# Fitting a nanobody to a cytochrome b5 domain

How can a binder cover a patch of oily side chains while also accommodating the polar groups around it? That is the problem posed by this largely helical site on a cytochrome b5 heme-binding domain-containing protein from Oppiidae.

Target sequence: MSNNKSAKSYTIDEVAKHKTKDSLWIIISGEVFDVTKFVAKHPGGCDPIMNFAGKDATNAFVGTHSDNADKLKTQYKIGVIKKP

Starting nanobody: DVQLVESGGGLVNPGGSLRLSCAASGRIPSYYFTGWFRQAPGKEREFVVAINSDGVTLDAVSLEGRFTISRDNAKNTVYLQINSLRPEDTAVYYCASFSFYSFLLGGGGLPGSYWGQGTLVTVSS

Predicted starting complex, target first:
Amino acid sequence: MSNNKSAKSYTIDEVAKHKTKDSLWIIISGEVFDVTKFVAKHPGGCDPIMNFAGKDATNAFVGTHSDNADKLKTQYKIGVIKKP
Amino acid sequence: DVQLVESGGGLVNPGGSLRLSCAASGRIPSYYFTGWFRQAPGKEREFVVAINSDGVTLDAVSLEGRFTISRDNAKNTVYLQINSLRPEDTAVYYCASFSFYSFLLGGGGLPGSYWGQGTLVTVSS
Repeated sequence: MSNNKSAKSYTIDEVAKHKTKDSLWIIISGEVFDVTKFVAKHPGGCDPIMNFAGKDATNAFVGTHSDNADKLKTQYKIGVIKKP
Repeated sequence: DVQLVESGGGLVNPGGSLRLSCAASGRIPSYYFTGWFRQAPGKEREFVVAINSDGVTLDAVSLEGRFTISRDNAKNTVYLQINSLRPEDTAVYYCASFSFYSFLLGGGGLPGSYWGQGTLVTVSS
């Protein structure tokens, strides 16, 4: 019955406020991911993710297998981008 | 099979420049990033820079733009230009090819990635 719940929605401007190692969100295919915990665990190895801090990272994730996408959603997804 | 072969390492003076090459044999998926990690003695491996086939680049913020990546599609080769070299740039530089998912999900492991053998860059008097 999870498909009856509304996902939390965010504007692009709201996501853009989360662009530091203390609070870091990215957008992948219209979905919002809070990856702050990843950055906290991997401070020296996480610099690639900073390229997309508060931004759309979809092009970096094109072609990824659905199993990896499901794992990413389970760990990090917090909502979706608000549609106009 | 994919193999990555680095070249261009060596001994350089402080303030100098060096160009590293990473030639790939075999097919790398177009969404993979190819680029560079480095490991100095006694330190953890750290990310430097990477580029995908569409020209999307990833840069390590801490490196102050002294490291420039480029790609030659005809040669299936990625280049790292290192300028204003400092003694702290001394490290083994590894070419790697990886998906961004494996980077994010695997931590330091990078499952499904390809790695070169490394090329040593020494910056000294």

Both the structures and the verdicts on binding come from computation, not measurement. Numbering runs sequentially along each chain, without an antibody scheme. Each variant is built on the best design so far and compared with it, and its replacements stay only if computed binding goes up.

## Y31Q+D59H+F103I

Problem: What happens when Y31Q+D59H+F103I alters all three binding loops, the CDRs?

Solution: Computed binding goes up, and the replacements stay. Binder residue 31 moves from target Gly63 to Val62. His59 keeps the backbone hydrogen bond to target Asn51, and Ile103 still meets target Phe38 and Pro48. The binder framework gains contacts with target Asp47 and Met50. Removing a negative charge may ease the approach to Asp47, but no replacement is tested alone.

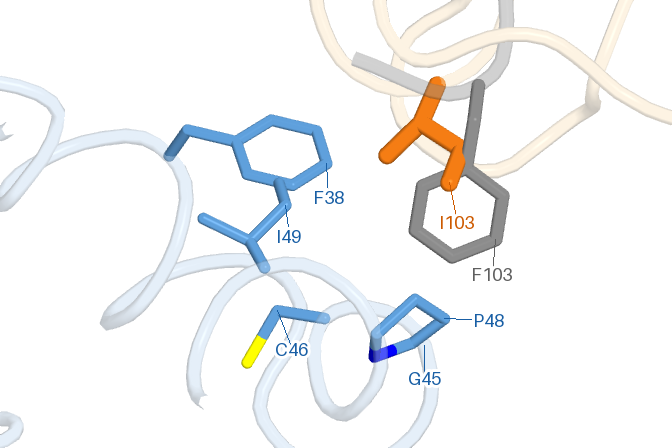
F103I near target Phe38, Pro48 and Ile49, with the old side chain gray, the new one orange and the target blue. Dashes in these pictures mark polar contacts in a single prediction; the text counts only contacts that most of the models share.

## F100Y+Y101R+G107E

Problem: How does CDR3 respond to the added polarity of F100Y+Y101R+G107E?

Solution: The modelled interaction gets far weaker, and no reliable pose emerges. Binder Phe100 normally nestles among target Pro48, Ile49, Phe52, Ala60 and Phe61, while Tyr101 meets target Phe61, Asn68 and Leu72. These mostly nonpolar surroundings probably compensate poorly for stripping water from a new hydroxyl or charge.

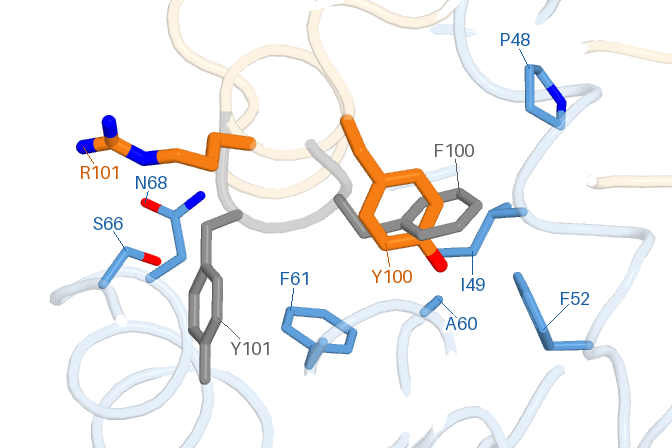
F100Y+Y101R with target Ile49, Phe52, Phe61 and Asn68.

## Y101L+L104F

Problem: What if Y101L+L104F moves an aromatic ring along CDR3?

Solution: Computed binding goes down. Leu101 retains the tyrosine's partners and adds target Thr64. Binder Leu104 fits among target Val35, Phe38, Phe61, Leu72 and Tyr76, with a backbone hydrogen bond to Tyr76. Phenylalanine there gains target Ile49 but loses Phe61 and Tyr76. Binder Gly107 also loses its bond to target His42, suggesting a displaced loop.

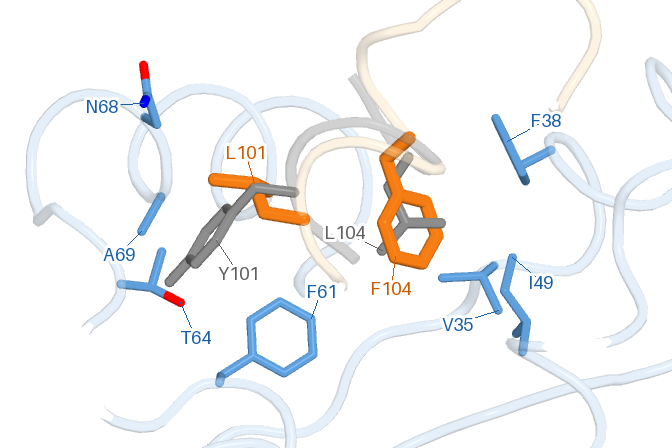
Y101L+L104F among target Val35, Phe38, Phe61 and Asn68.

## S30Y+F98G

Problem: S30Y+F98G adds one ring and removes another. What is the net effect?

Solution: Computed binding holds about level. Neither serine nor tyrosine at binder position 30 engages the target steadily, and Gly98 gives up only a faint touch on target Pro48. Gains and losses elsewhere appear to cancel.

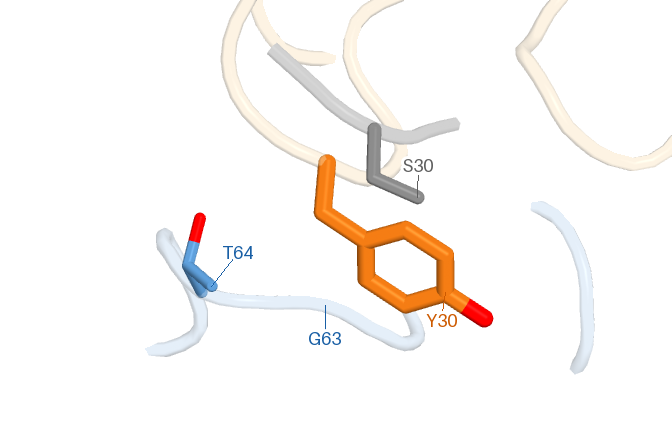
S30Y with target Gly63 and Thr64.

## I103F+G112N

Problem: Does it matter that I103F+G112N restores the original ring at 103?

Solution: The modelled interaction is about as strong as before. Binder Phe103 keeps target Pro48 but loses Phe38, and position 112 makes no lasting contact either way. New contacts, including binder Val56 against target Phe52 and Asn59, may offset the losses.

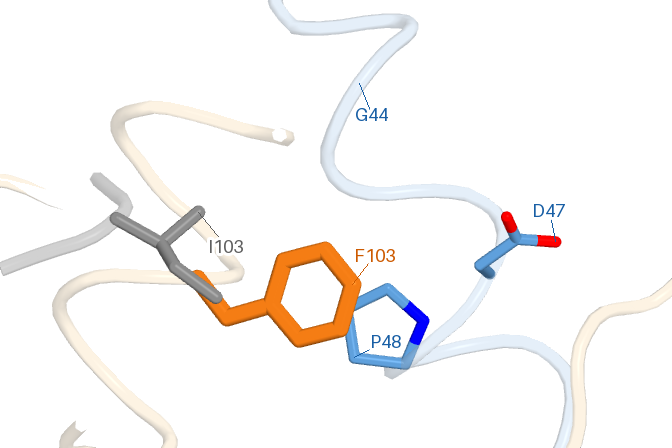
I103F near target Asp47 and Pro48, with the old binder laid onto the new pose.

## F33G+F100E

Problem: What follows when F33G+F100E replaces two phenylalanines?

Solution: Computed binding drops steeply, leaving no dependable pose. Glycine removes the ring that rests on target Ala60, while glutamate brings a charge to the oily pocket around binder position 100. Burying that charge is the likely difficulty.

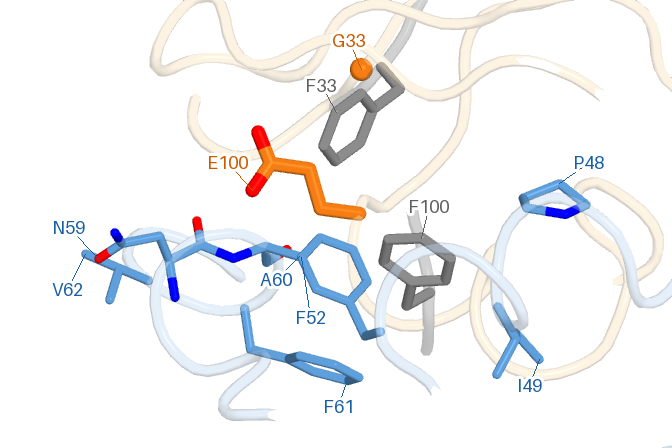
F33G+F100E laid onto the earlier pose, with target Phe52, Ala60 and Phe61.

## F100L+G107L+G108Q

Problem: How does F100L+G107L+G108Q fare, with a ring and two glycines replaced?

Solution: There is little change in computed binding. Leu100 loses target Pro48 but keeps Ile49, Phe52, Ala60 and Phe61, suggesting that this pocket needs nonpolar bulk more than aromaticity. Binder positions 107 and 108 disengage, giving up the hydrogen bond to target His42 at no evident net cost.

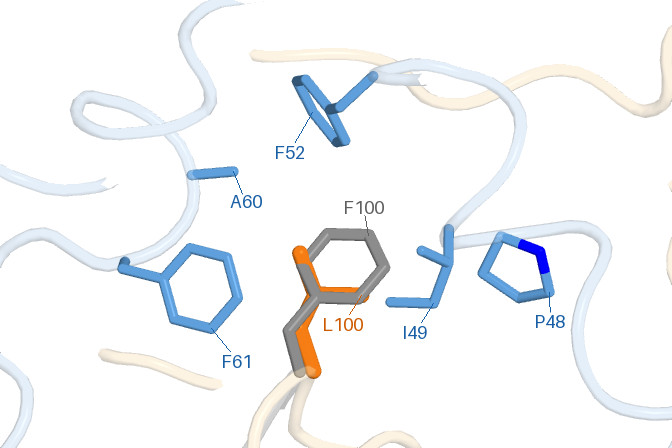
F100L among target Pro48, Ile49, Phe52, Ala60 and Phe61.

## F33Y+G107S

Problem: What do the two new hydroxyls of F33Y+G107S do?

Solution: The modelled interaction stays much the same. The pose shifts, Tyr33 only grazes target Ala60, and Ser107 lacks glycine's bond to target His42. Binder Phe37 now reaches target Pro48, perhaps compensating.

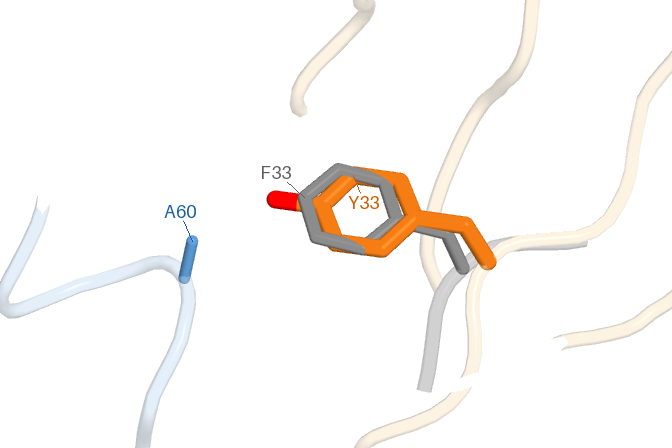
F33Y beside target Ala60.

## Y101F+L105I

Problem: Y101F+L105I removes a hydroxyl and moves a methyl branch. What results?

Solution: The modelled interaction gets weaker. Phe101 keeps the tyrosine's partners and adds target Thr64, whereas Ile105 retains target Lys71 and Leu72 but loses Asn68. Either the missing hydroxyl or the altered branching could be responsible.

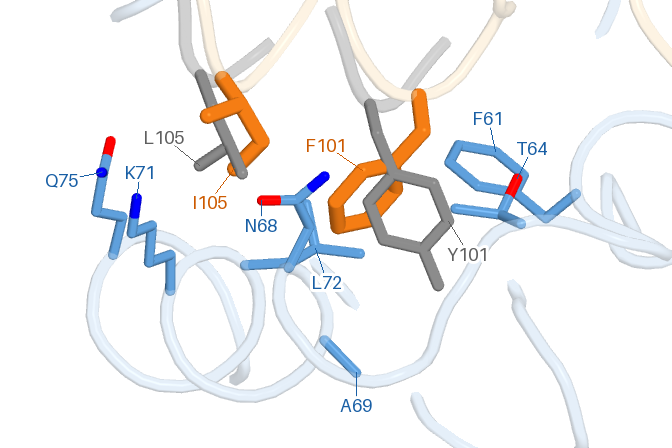
Y101F+L105I with target Thr64, Asn68, Lys71 and Leu72.

## T57R+H59R+L105I

Problem: What if that isoleucine comes with two arginines, in T57R+H59R+L105I?

Solution: Computed binding falls. The arginines meet target Asn51 much as their predecessors do. Ile105, however, merely brushes target Phe38 and Asn68, where leucine lies against Asn68, Lys71 and Leu72. Both L105I variants thus point to a preference for leucine's shape, though neither isolates it.

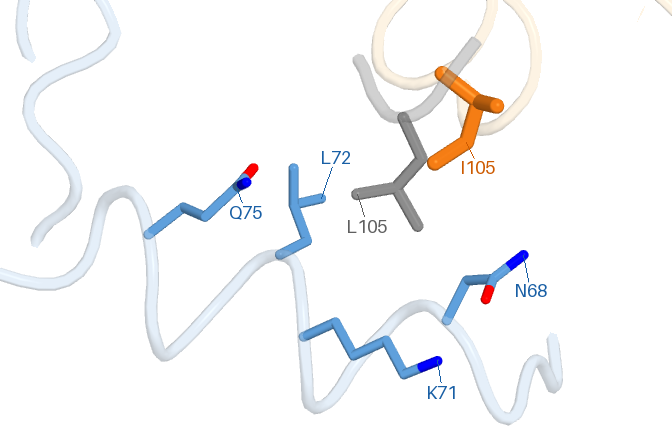
L105I beside target Asn68, Lys71 and Leu72.

## Q31I+Y101T

Problem: Q31I+Y101T makes one side chain oilier and another smaller. How does the design respond?

Solution: The modelled interaction gets stronger, making this the best design so far. Ile31 covers target Gly63 as well as Val62. Thr101 gives up the ring's contacts with target Phe61 and Leu72, keeps Asn68, and hydrogen-bonds to Thr64. A short hydroxyl-bearing side chain seems to suit this polar rim, although Ile31 may share the credit.

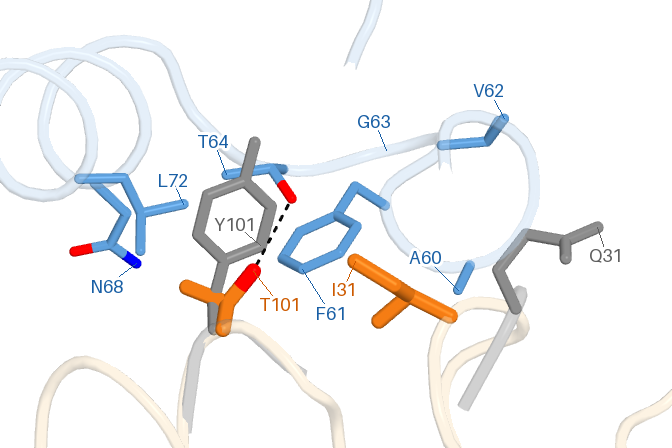
Q31I+Y101T with target Val62, Gly63, Thr64 and Asn68.

## H59F+L104D

Problem: What comes of adding a phenyl ring and an acid with H59F+L104D?

Solution: Computed binding goes far down, and the binder cannot be placed with confidence. Aspartate resembles leucine in outline, but its charge probably cannot be satisfied beside target Val35, Phe38 and Leu72. Replacing binder His59, which bonds to target Asn51, may also contribute.

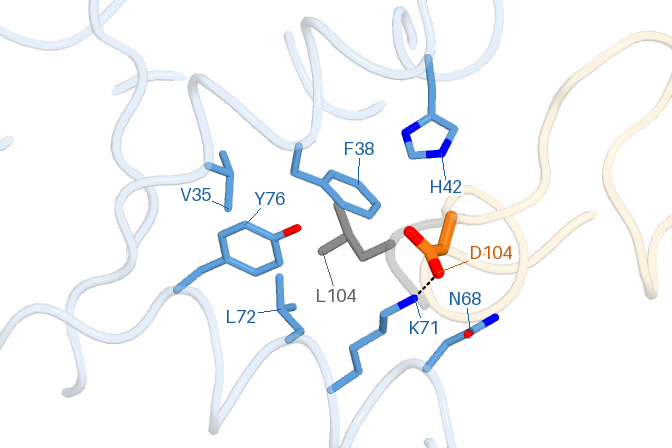
L104D among target Val35, Phe38, Leu72 and Tyr76.

## L104F+G108V

Problem: How does the extra nonpolar bulk of L104F+G108V play out?

Solution: The modelled interaction becomes much weaker. Phe104 keeps leucine's neighbours and adds target Ile49, yet the backbone bond to Tyr76 disappears. So do the hydrogen bonds from binder Gly108 to target His42 and from binder Thr101 to target Thor64. The bulk may push the loop out of hydrogen-bonding alignment.

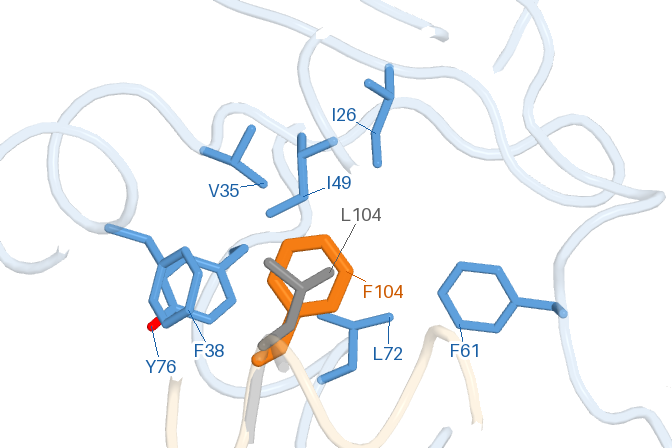
L104F among target Phe38, Ile49, Phe61 and Tyr76.

## V56I+I103M

Problem: V56I+I103M lengthens two nonpolar side chains. What is the effect?

Solution: Computed binding rises, and both replacements carry forward. Ile56 reaches target Asn59, which valine does not steadily touch in the preceding best design. Met103 meets target Phe38 and Pro48 just as isoleucine does, so the contacts reveal no separate benefit from methionine.

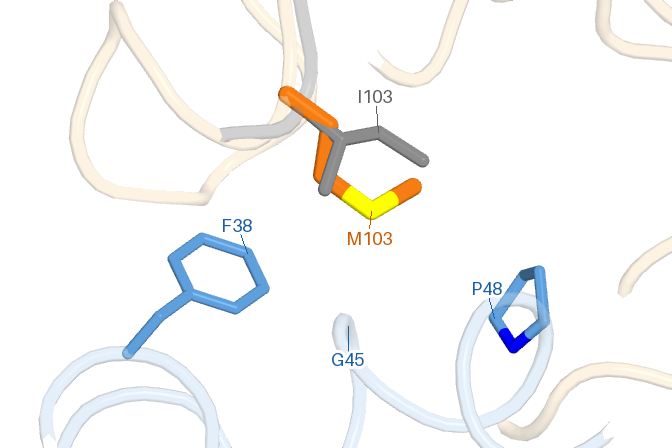
I103M with target Phe38, Gly45 and Pro48.

## F33V+D54N

Problem: What happens when F33V+D54N removes a ring and a charge?

Solution: The modelled interaction strengthens, so both are kept. Val33 no longer touches target Ala60, and Asn54 only skims target Val62. However, binder Leu58 shifts from target Asn51 to Asn59 and Ala60, and binder Asn52 hydrogen-bonds to the backbone of target Asn59. The smaller valine may give CDR2 room to settle.

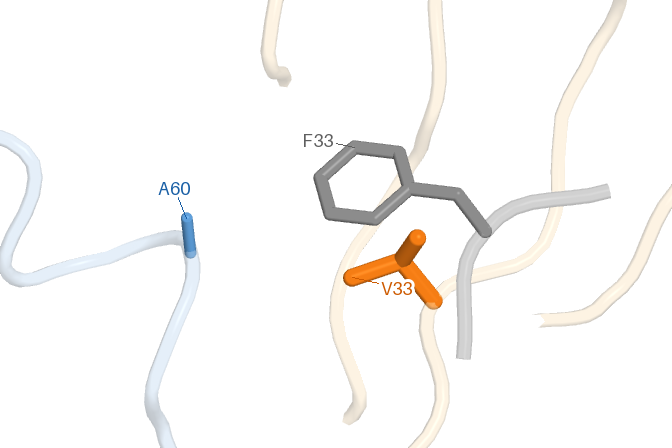
F33V beside target Ala60.

## N52M+M103F

Problem: How does the more hydrophobic pair N52M+M103F perform?

Solution: Computed binding goes down sharply. Met52 lies against target Asn59 and Ala60 but lacks asparagine's hydrogen bond, and Phe103 trades target Ile49 for Pro48. The pose shifts, taking binder Ile56 and Leu58 off target Asn59. Since Phe103 is tolerated in an earlier variant, losing Asn52 is the likelier cause.

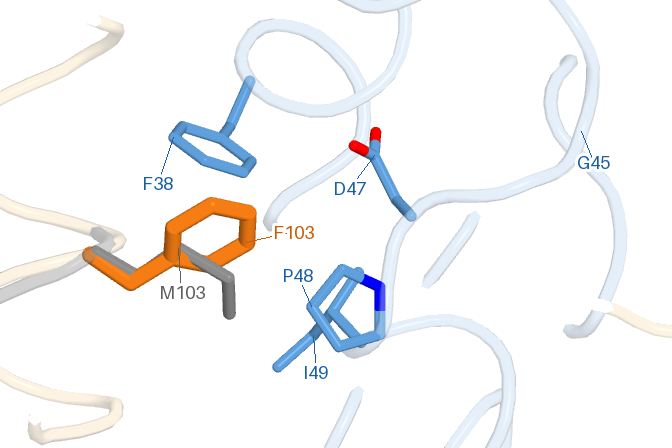
M103F near target Phe38, Pro48 and Ile49.

## N52P+F100E+G107R

Problem: What do a proline and two opposite charges do in N52P+F100E+G107R?

Solution: A far weaker modelled interaction results, with no trustworthy pose. Proline cannot reproduce asparagine's bond to target Asn59, and arginine replaces a glycine that hardly touches the target. Glu100 again brings charge to a nonpolar pocket, making it a leading suspect.

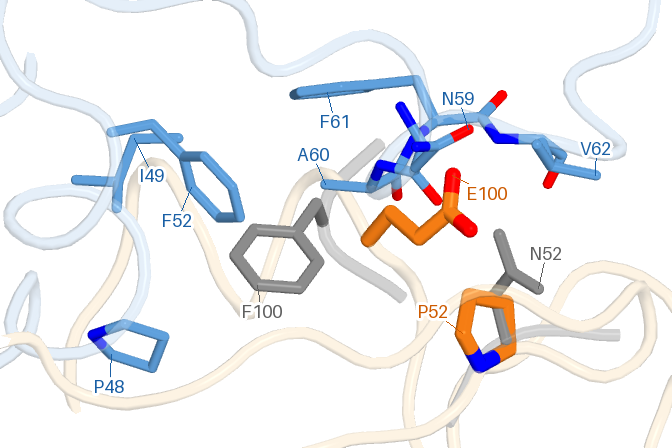
N52P+F100E laid onto the earlier pose, with target Phe52, Asn59 and Phe61.

## I31M+L104W

Problem: What is the outcome of I31M+L104W, with a flexible chain at 31 and a double ring at 104?

Solution: Computed binding plunges, and no convincing pose is found. Ile31 normally rests on target Gly63 and Thr64, while Leu104 occupies the pocket beside target Tyr76. Tryptophan is probably too large there, in keeping with both L104F variants, though a cost from Met31 cannot be excluded.

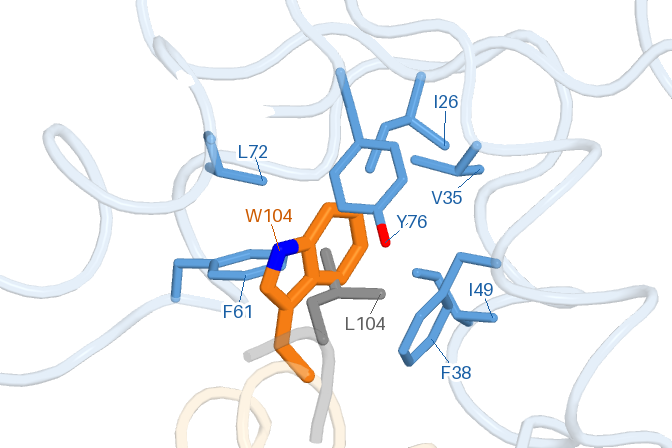
L104W among target Val35, Phe38, Phe61 and Tyr76.

## What this target wants

The best design overall combines Y31I+F33V+D54N+V56I+D59H+Y101T+F103M. Its computed binding is far stronger than the starting nanobody's, and its interface is predicted with confidence.

Final sequence: DVQLVESGGGLVNPGGSLRLSCAASGRIPSIYVTGWFRQAPGKEREFVVAINSNGITLHAVSLEGRFTISRDNAKNTVYLQINSLRPEDTAVYYCASFSFTSMLLGGGGLPGSYWGQGTLVTVSS

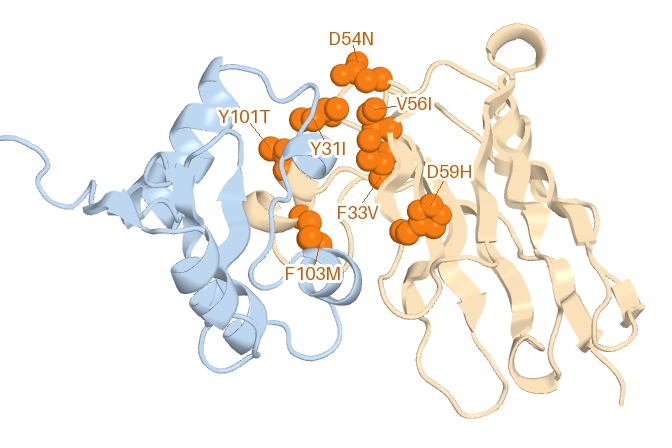
The final complex, with the target pale blue, the binder pale orange and side chains that differ from the start as orange spheres.

The predictions favor a nonpolar CDR3 core of the appropriate size. Binder position 100 takes phenylalanine or leucine against target Ile49, Phe52 and Phe61. Leu104 fills the pocket by target Val35, Phe38 and Tyr76, and Leu105 lies along target Asn68, Lys71 and Leu72. Methionine or isoleucine at 103 covers target Phe38.

Around that core, they favor short hydrogen-bonding side chains: binder Thr101 for target Thr64, and binder Asn52 for the backbone of target Asn59. Binder Ile31, Ile56 and Leu58 add packing at the rim, while framework Phe37 and Phe47 cover target Pro48.

Because the replacements come in groups, these preferences remain inferences. Taken together, the predictions argue against charge at 100 or 104, aromatic bulk at 104, isoleucine at 105, and nonpolar contact gained at the expense of the hydrogen bonds from binder positions 52, 101 and 104.